Student: What surface does this nanobody cover on its target, an EthD family reductase from Pseudomonadota?

The target sequence is MADKTYWKILLLMKRKPGTTMAQFEDYYENHHVPLCRPYMQGIARYFRRYLTPQPHAESGTCEELPYDVISEMWFEDEATFQGTLGYITTTVMPDEVVQDELKFFHRPTMRIATVVERETDMSV

The starting nanobody is QVQLQESGGGLVQAGGSLRLSCAVSGITVSKAVNYWYRQAPGKQRELVAIINGLGTTNYADSAKGRFTISRDNTKNTVYLQMDNLKPEDTAVYYCNAHLYFQGYWGQGTQVTVSS

Folding the sequences together gives this model.
Amino acid sequence: MADKTYWKILLLMKRKPGTTMAQFEDYYENHHVPLCRPYMQGIARYFRRYLTPQPHAESGTCEELPYDVISEMWFEDEATFQGTLGYITTTVMPDEVVQDELKFFHRPTMRIATVVERETDMSV
Amino acid sequence: QVQLQESGGGLVQAGGSLRLSCAVSGITVSKAVNYWYRQAPGKQRELVAIINGLGTTNYADSAKGRFTISRDNTKNTVYLQMDNLKPEDTAVYYCNAHLYFQGYWGQGTQVTVSS
């Protein structure tokens, strides 16, 4: 059985100063995601991966991470992926979406990335 | 409901020209990113040209210098001017409009370039 191939866009985002992670997650999941949903019909899977700092033996501390969430948009076909990437890098989202982002994101920190994935078969 | 309808395809001799049109309804072309793709028999669909929301254009290497994408916002229509056509340009040409996170496709128009 072959695994399905996805094209992926990552959004790296930081919460608005003065908000807790709990407030940030609650707003994103319960207000912002529903607001955006009507615009997202071309997306096959949509994840928000909230980050919790962990210590590393060499760094020694649980310092604040540069991002609080990695939001992933997964696409089943390359054309929809390329079109979305082209749109979000060159064009403004609807005003209602942008205005809602200002309520809970630190927008100057937002970054957009694509990925190249390499998988090691661990079944053997 | 969004609809894209291509026209202007057909049979043309090598060295000739064609102008493809993509009439769009349901969305405003100036707010979208618009594409022309093509697919020859037995080959993968490939990008030909882009015009973005700012009016900036970009072309595949195979199209540079010969093809021009443009739009008419009054008619809500996207065009592909194809000059100095070659037999290798023979394909079904598709327009695509991408708004937010959704792409919309036309049905395609056949372009056949005879040697």

Tutor: It covers a helix and neighbouring loops. Binder V33, Y35 and H98 lie along the helix, around target G83, T84 and Y87, while Y100 and F101, in the binder's CDR3 loop, reach target Y39 and M93. Numbering is sequential along each chain, not an antibody scheme. Every structure and binding effect here is computed, not measured.

Student: Each round builds on the best design so far, the parent. Do L99F, Y100D and F101G weaken or strengthen binding?

Tutor: They greatly weaken predicted binding. Binder L99 touches target Y87, Y100 meets target Y39, Y87, M93 and P94, and F101 fills a pocket including target M40, I43, M73 and I88. The variant cannot be placed reliably, plausibly because two rings vanish from a largely nonpolar surface.

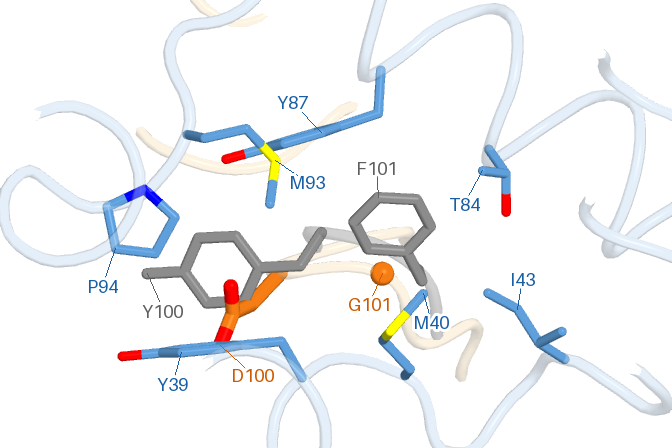
F101G and Y100D overlaid on the parent's pose, with old side chains gray, new ones orange, and target residues including Y39, M40 and Y87 blue. The close-ups each come from a single predicted structure, whose polar contacts are dashed; the description keeps to bonds found in a majority of the models.

Student: How do G53S and L99N change affinity?

Tutor: They lower predicted affinity, leaving the binding position uncertain. Binder G53 only grazes target T91, but serine may restrict the loop, while asparagine may suit target Y87 less than leucine does.

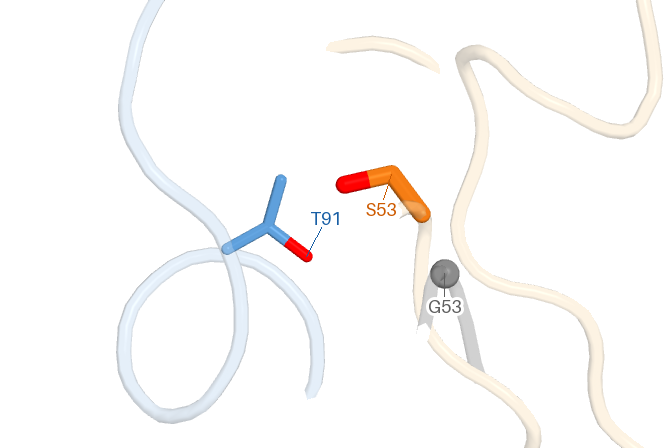
G53S beside target T91.

Student: Do N52D and Y100N bring stronger binding than the parent's?

Tutor: No, modelled binding weakens, with no dependable arrangement. Binder N52 rests against target T90 in the parent. Adding charge there could cost something, as could removing the ring beside target Y39 and Y87.

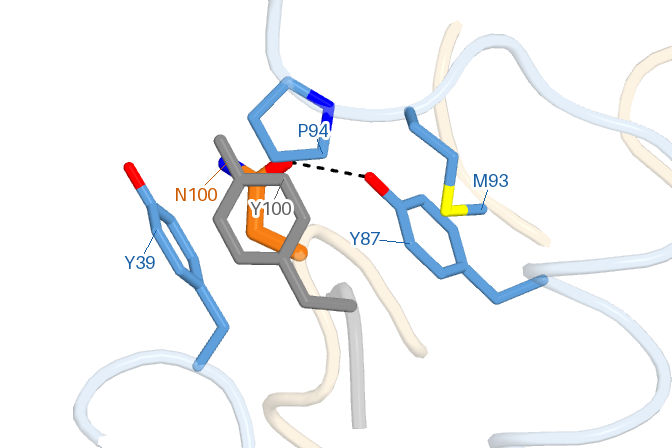
Y100N with target Y39, Y87, M93 and P94.

Student: How does binding shift, if at all, with Y35W and Y100L?

Tutor: It shifts downward in the prediction, and the new contacts are unclear. Tryptophan may crowd the helix at target G83, and leucine may fit the tyrosine's patch poorly.

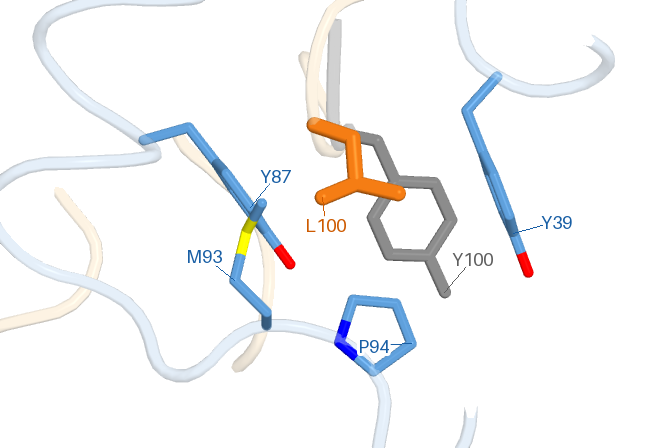
Y100L with target Y39, Y87, M93 and P94.

Student: Suppose someone swaps in L54V and F101H. Is that an upgrade?

Tutor: No, a large predicted downgrade, without a trustworthy placement. Binder L54 hardly reaches target T90, so I suspect the more polar histidine in the greasy pocket, though neither substitution is isolated.

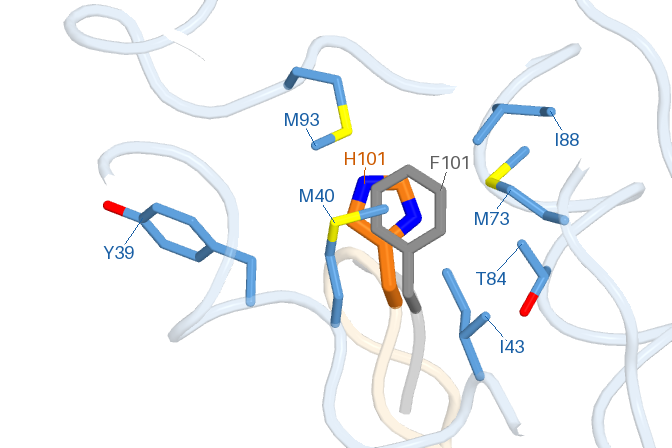
F101H overlaid on the parent's pose, with target M40, I43, M73 and I88.

Student: Would N52G and L99Y help or hurt?

Tutor: They are predicted to help, and this becomes the parent. Binder residue 99 moves from target Y87 to P94. Glycine gives up packing against target T90, but binder G53 gains a backbone hydrogen bond to it, perhaps because the loop can approach more closely. Binder Y35 also gains a bond to target G83's backbone, while binder H98 loses its bonds to target T84.

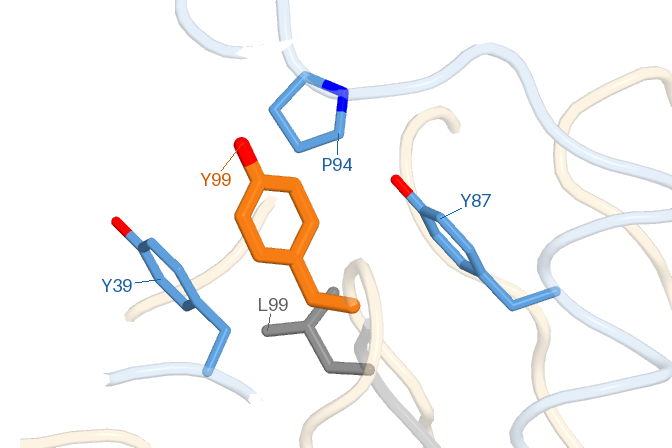
L99Y with target Y39, Y87 and P94.

Student: Do Y100I and F101Y weaken or strengthen binding?

Tutor: They weaken computed binding. In this parent, Y100 also reaches target C36 and V97 and hydrogen-bonds through its backbone to target Y87; isoleucine loses these contacts. Binder Y101 stays in the pocket, trading target I88 for Y39.

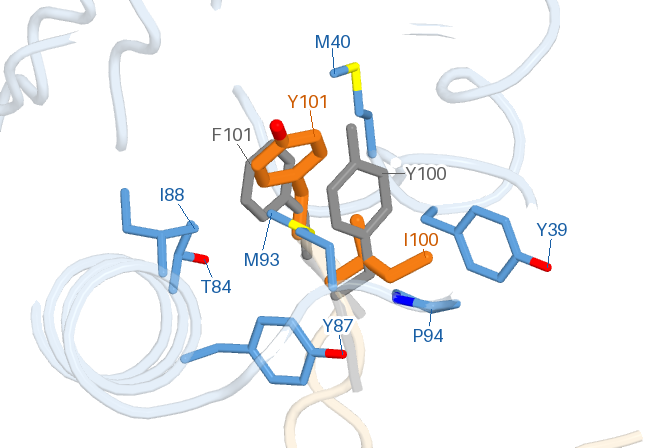
F101Y and Y100I with target Y39, M40, Y87 and I88.

Student: How do G52N and Q102S change affinity?

Tutor: They lower expected affinity. Binder Q102 already bonds backbone to backbone with target Y39, and serine adds hydrogen bonds to the backbone of target Y39, M40 and Q41. Asparagine touches target T90 again, but binder G53 and L54 lose their backbone bonds to it, which may outweigh the gain.

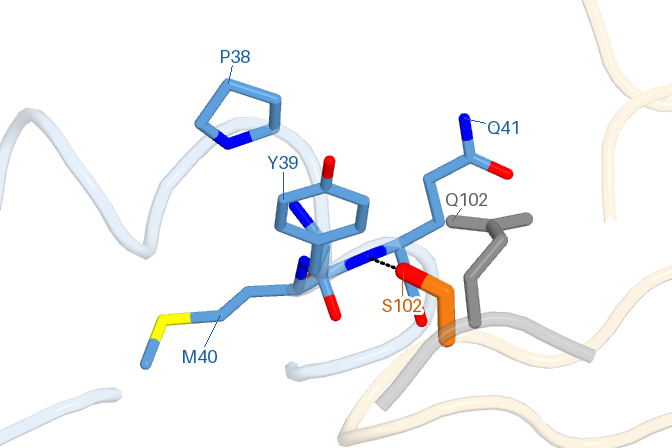
Q102S with target P38, Y39, M40 and Q41.

Student: Do G53N, Y99I and F101Y bring stronger binding?

Tutor: No, predicted binding weakens sharply, and no clear arrangement emerges. Binder G53 bonds through its backbone to target T90 and T91, a geometry asparagine might disturb. The contacts at target P94 and in the pocket may also suffer.

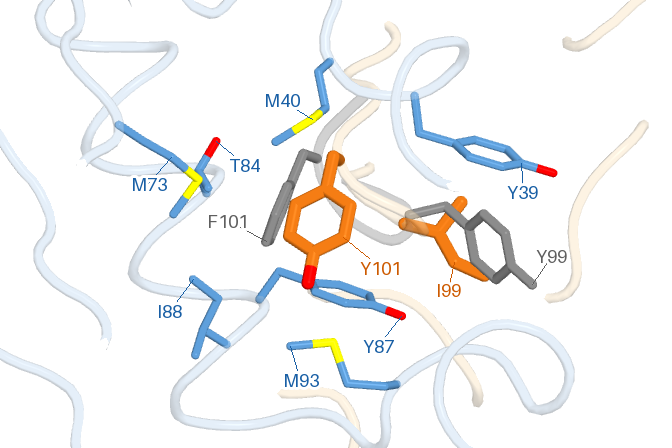
F101Y and Y99I overlaid on the parent's pose, with target Y39, M40 and Y87.

Student: How does binding shift with V33L and Y100D?

Tutor: Far downward in the prediction, with placement unresolved. Leucine may crowd target G86 and Y87, where valine fits, and aspartate would bring charge to the nonpolar patch around target M93 and P94.

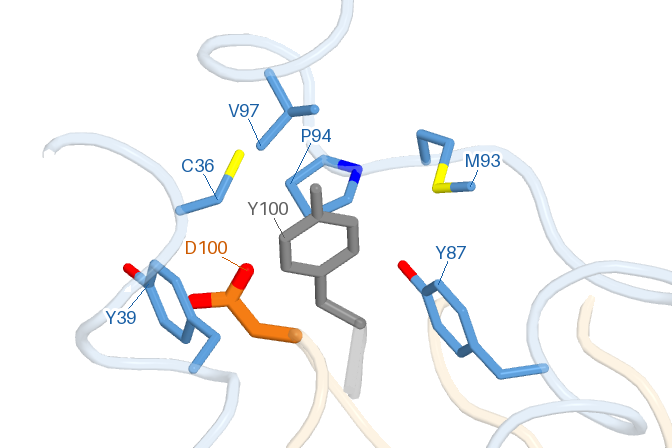
Y100D overlaid on the parent's pose, with target Y39, Y87, M93 and P94.

Student: Would swapping in G53R, Y99L and Y100E be an upgrade?

Tutor: No, a severe modelled downgrade, with no reliable contacts to inspect. Glutamate again offers charge to that patch, arginine adds bulk beside target T90, and leucine replaces a ring touching target P94.

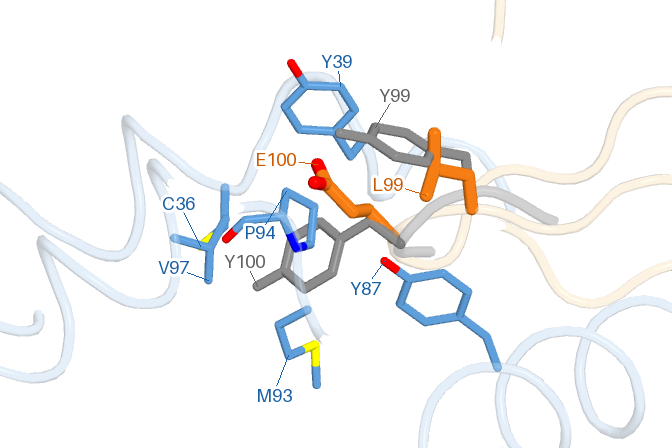
Y100E and Y99L overlaid on the parent's pose, with target Y39, Y87 and P94.

Student: Would A32L and L54S help or hurt?

Tutor: They hurt predicted binding badly, leaving the fit uncertain. Binder A32 just brushes target Y87 and T91, so leucine may lack room. Serine would probably forfeit binder L54's packing against target T90 and V92.

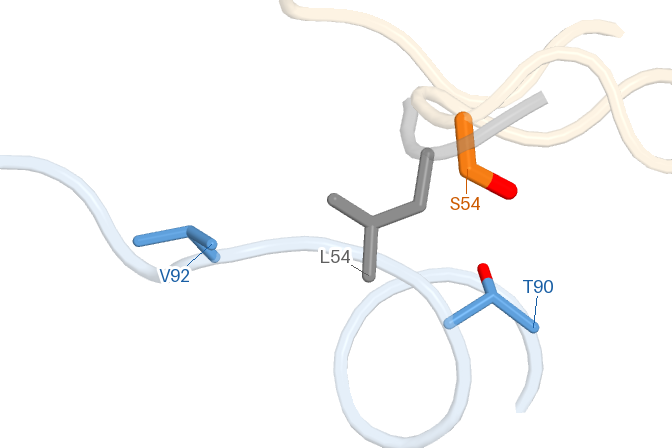
L54S beside target T90 and V92.

Student: Do G52R and L54V weaken or strengthen binding?

Tutor: They weaken it greatly in the prediction, which yields no convincing complex. Arginine is much larger than the glycine near target T90 and T91, and valine's branching might disturb the backbone bond between binder residue 54 and target T90.

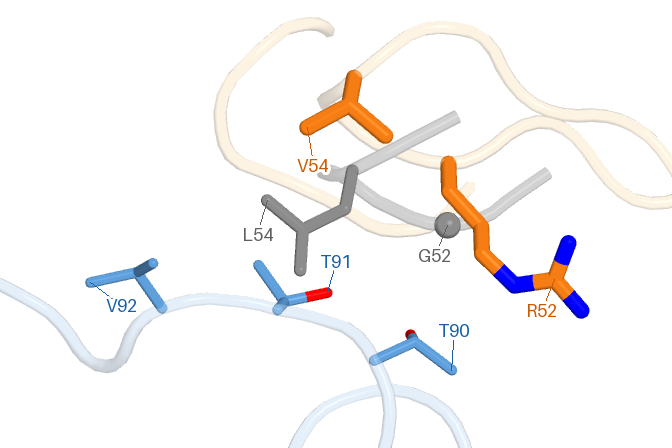
L54V and G52R with target T90, T91 and V92.

Student: How do A32P and F101P change affinity?

Tutor: Predicted affinity falls steeply, and the binder has no settled position. Proline constrains the backbone, so it could distort both loops, and it offers the target's pocket much less than phenylalanine.

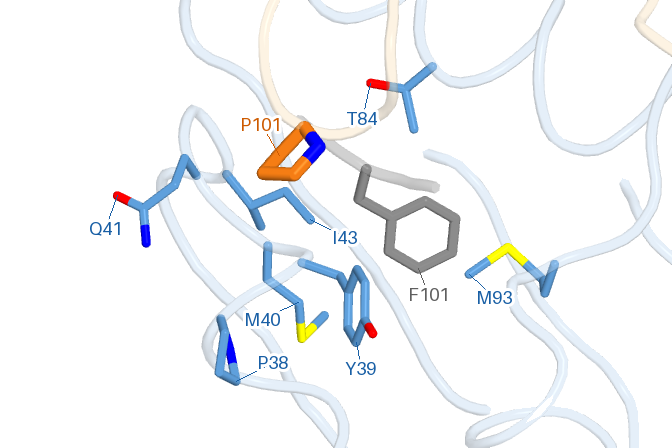
F101P with target Y39, M40, I43 and M93.

Student: Do V33I, G53A and Y99R bring stronger binding?

Tutor: No, computed binding is much weaker, and its geometry is doubtful. Two substitutions add bulk at close approaches, near target G86 and T90, while arginine puts charge near target P94. Any could be responsible.

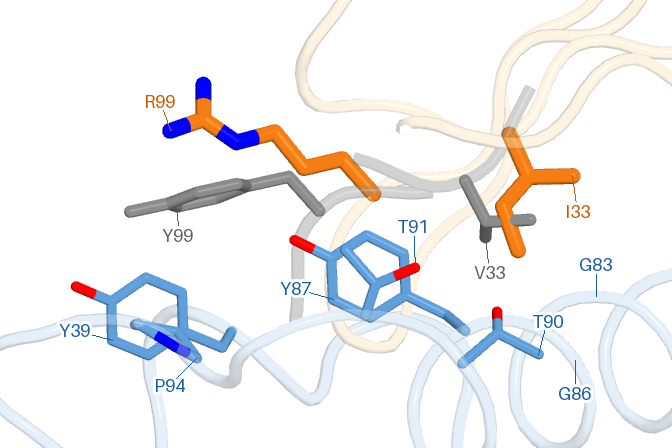
V33I and Y99R with target G86, Y87 and P94.

Student: How does binding shift with Y100I and F101I?

Tutor: Upward in the prediction, making this the parent. Binder I100 keeps target Y39, Y87 and P94, and its backbone bond switches from target Y87 to T84. Binder I101 gives up target M73, I88 and M93 but gains Q41 and G42. The contacts don't readily explain the improvement. Still, only residue 101 differs from the round seven variant, so isoleucine beats tyrosine in this setting.

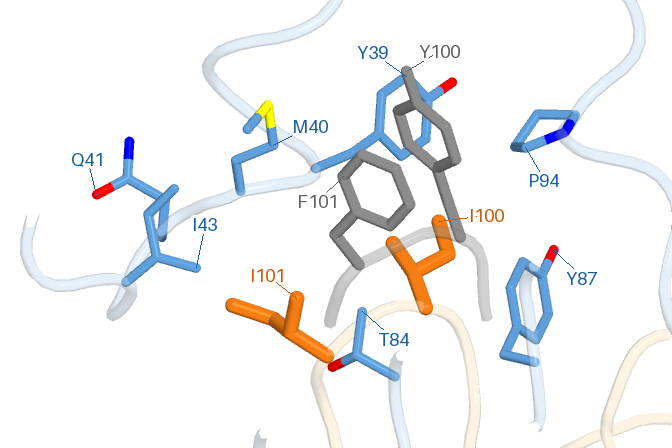
F101I and Y100I with target Y39, M40, Q41 and T84.

Student: Suppose someone swaps in G52N, I101Y and Q102S. An upgrade?

Tutor: Yes, a predicted upgrade, and the new parent. Binder Y101 reaches target C36, M73, I88 and M93, and its backbone bonds to target Y39 and T84. Where glutamine only skims target Q41, binder S102 bonds to the backbone of target Y39, M40 and Q41. Binder N52 makes no lasting contact, and G53 loses its bonds to target T90 and T91.

This design combines the substitutions of rounds seven and eight, two pairs that each lose separately. Their value evidently depends on their company.

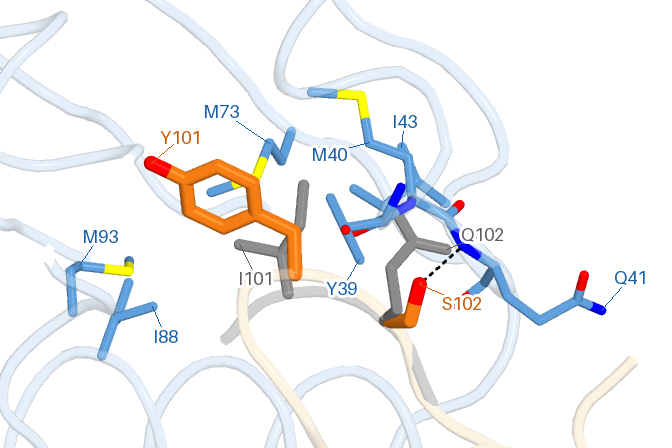
I101Y and Q102S, with the old binder overlaid on the new pose, near target Y39, M40, Q41 and M73.

Student: Would I100F and Y101F help or hurt?

Tutor: They hurt modelled binding greatly. Binder F100 adds contacts with target C36, Y87 and V97, but residue 101 loses target C36, M93 and the bond to T84. Binder Y35 also loses its bond to target G83. Perhaps the larger ring at 100 displaces its neighbour, though the missing hydroxyl at 101 could matter too.

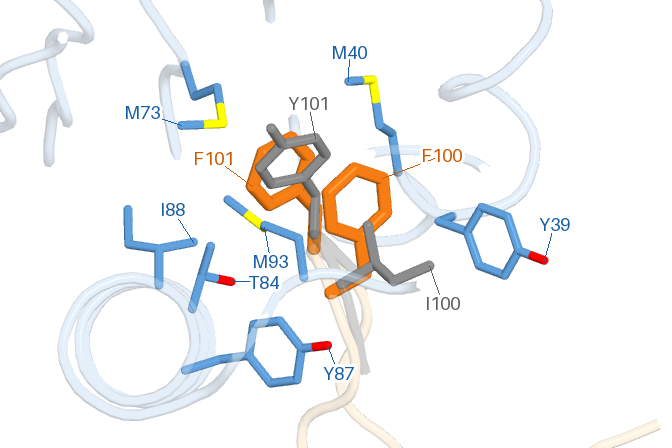
Y101F and I100F with target Y39, T84, Y87 and M93.

Student: Which design comes out best?

Tutor: The one from round seventeen, which differs from the start by L99Y, Y100I, F101Y and Q102S. Its predicted binding is far better than the start's, with moderate confidence in the interface.

Its sequence is QVQLQESGGGLVQAGGSLRLSCAVSGITVSKAVNYWYRQAPGKQRELVAIINGLGTTNYADSAKGRFTISRDNTKNTVYLQMDNLKPEDTAVYYCNAHYIYSGYWGQGTQVTVSS

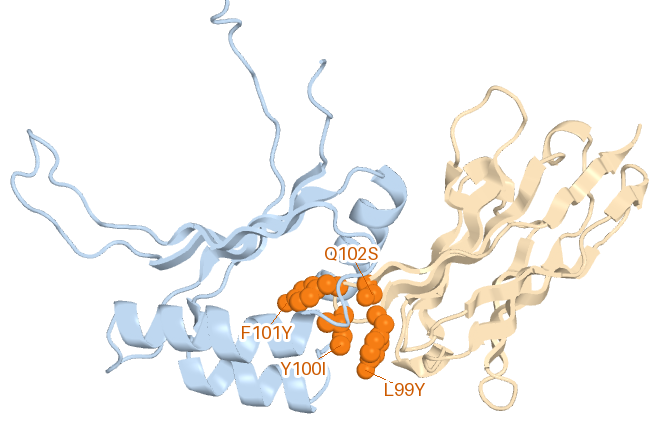
The final complex, with the target pale blue, the binder pale orange, and side chains that differ from the start as orange spheres.

Student: What does this target want from a binder?

Tutor: The predictions favor an interface carried by CDR3. That means tyrosine at binder 99 and isoleucine at 100 against the patch around target Y39 and P94, a substantial hydrophobic or aromatic side chain at 101 for the pocket, and a small hydrogen-bonding serine at 102 along target Y39 to Q41. These are best chosen together, since tyrosine at 101 and serine at 102 win only in combination with other changes. Binder V33, Y35, H98 and W105 hold the helix.

The predictions disfavor variants with acidic or small polar residues at binder 100, glycine, proline or histidine at 101, or extra bulk at 32, 33 and 53. Those substitutions always arrive with others, so each warning remains an inference.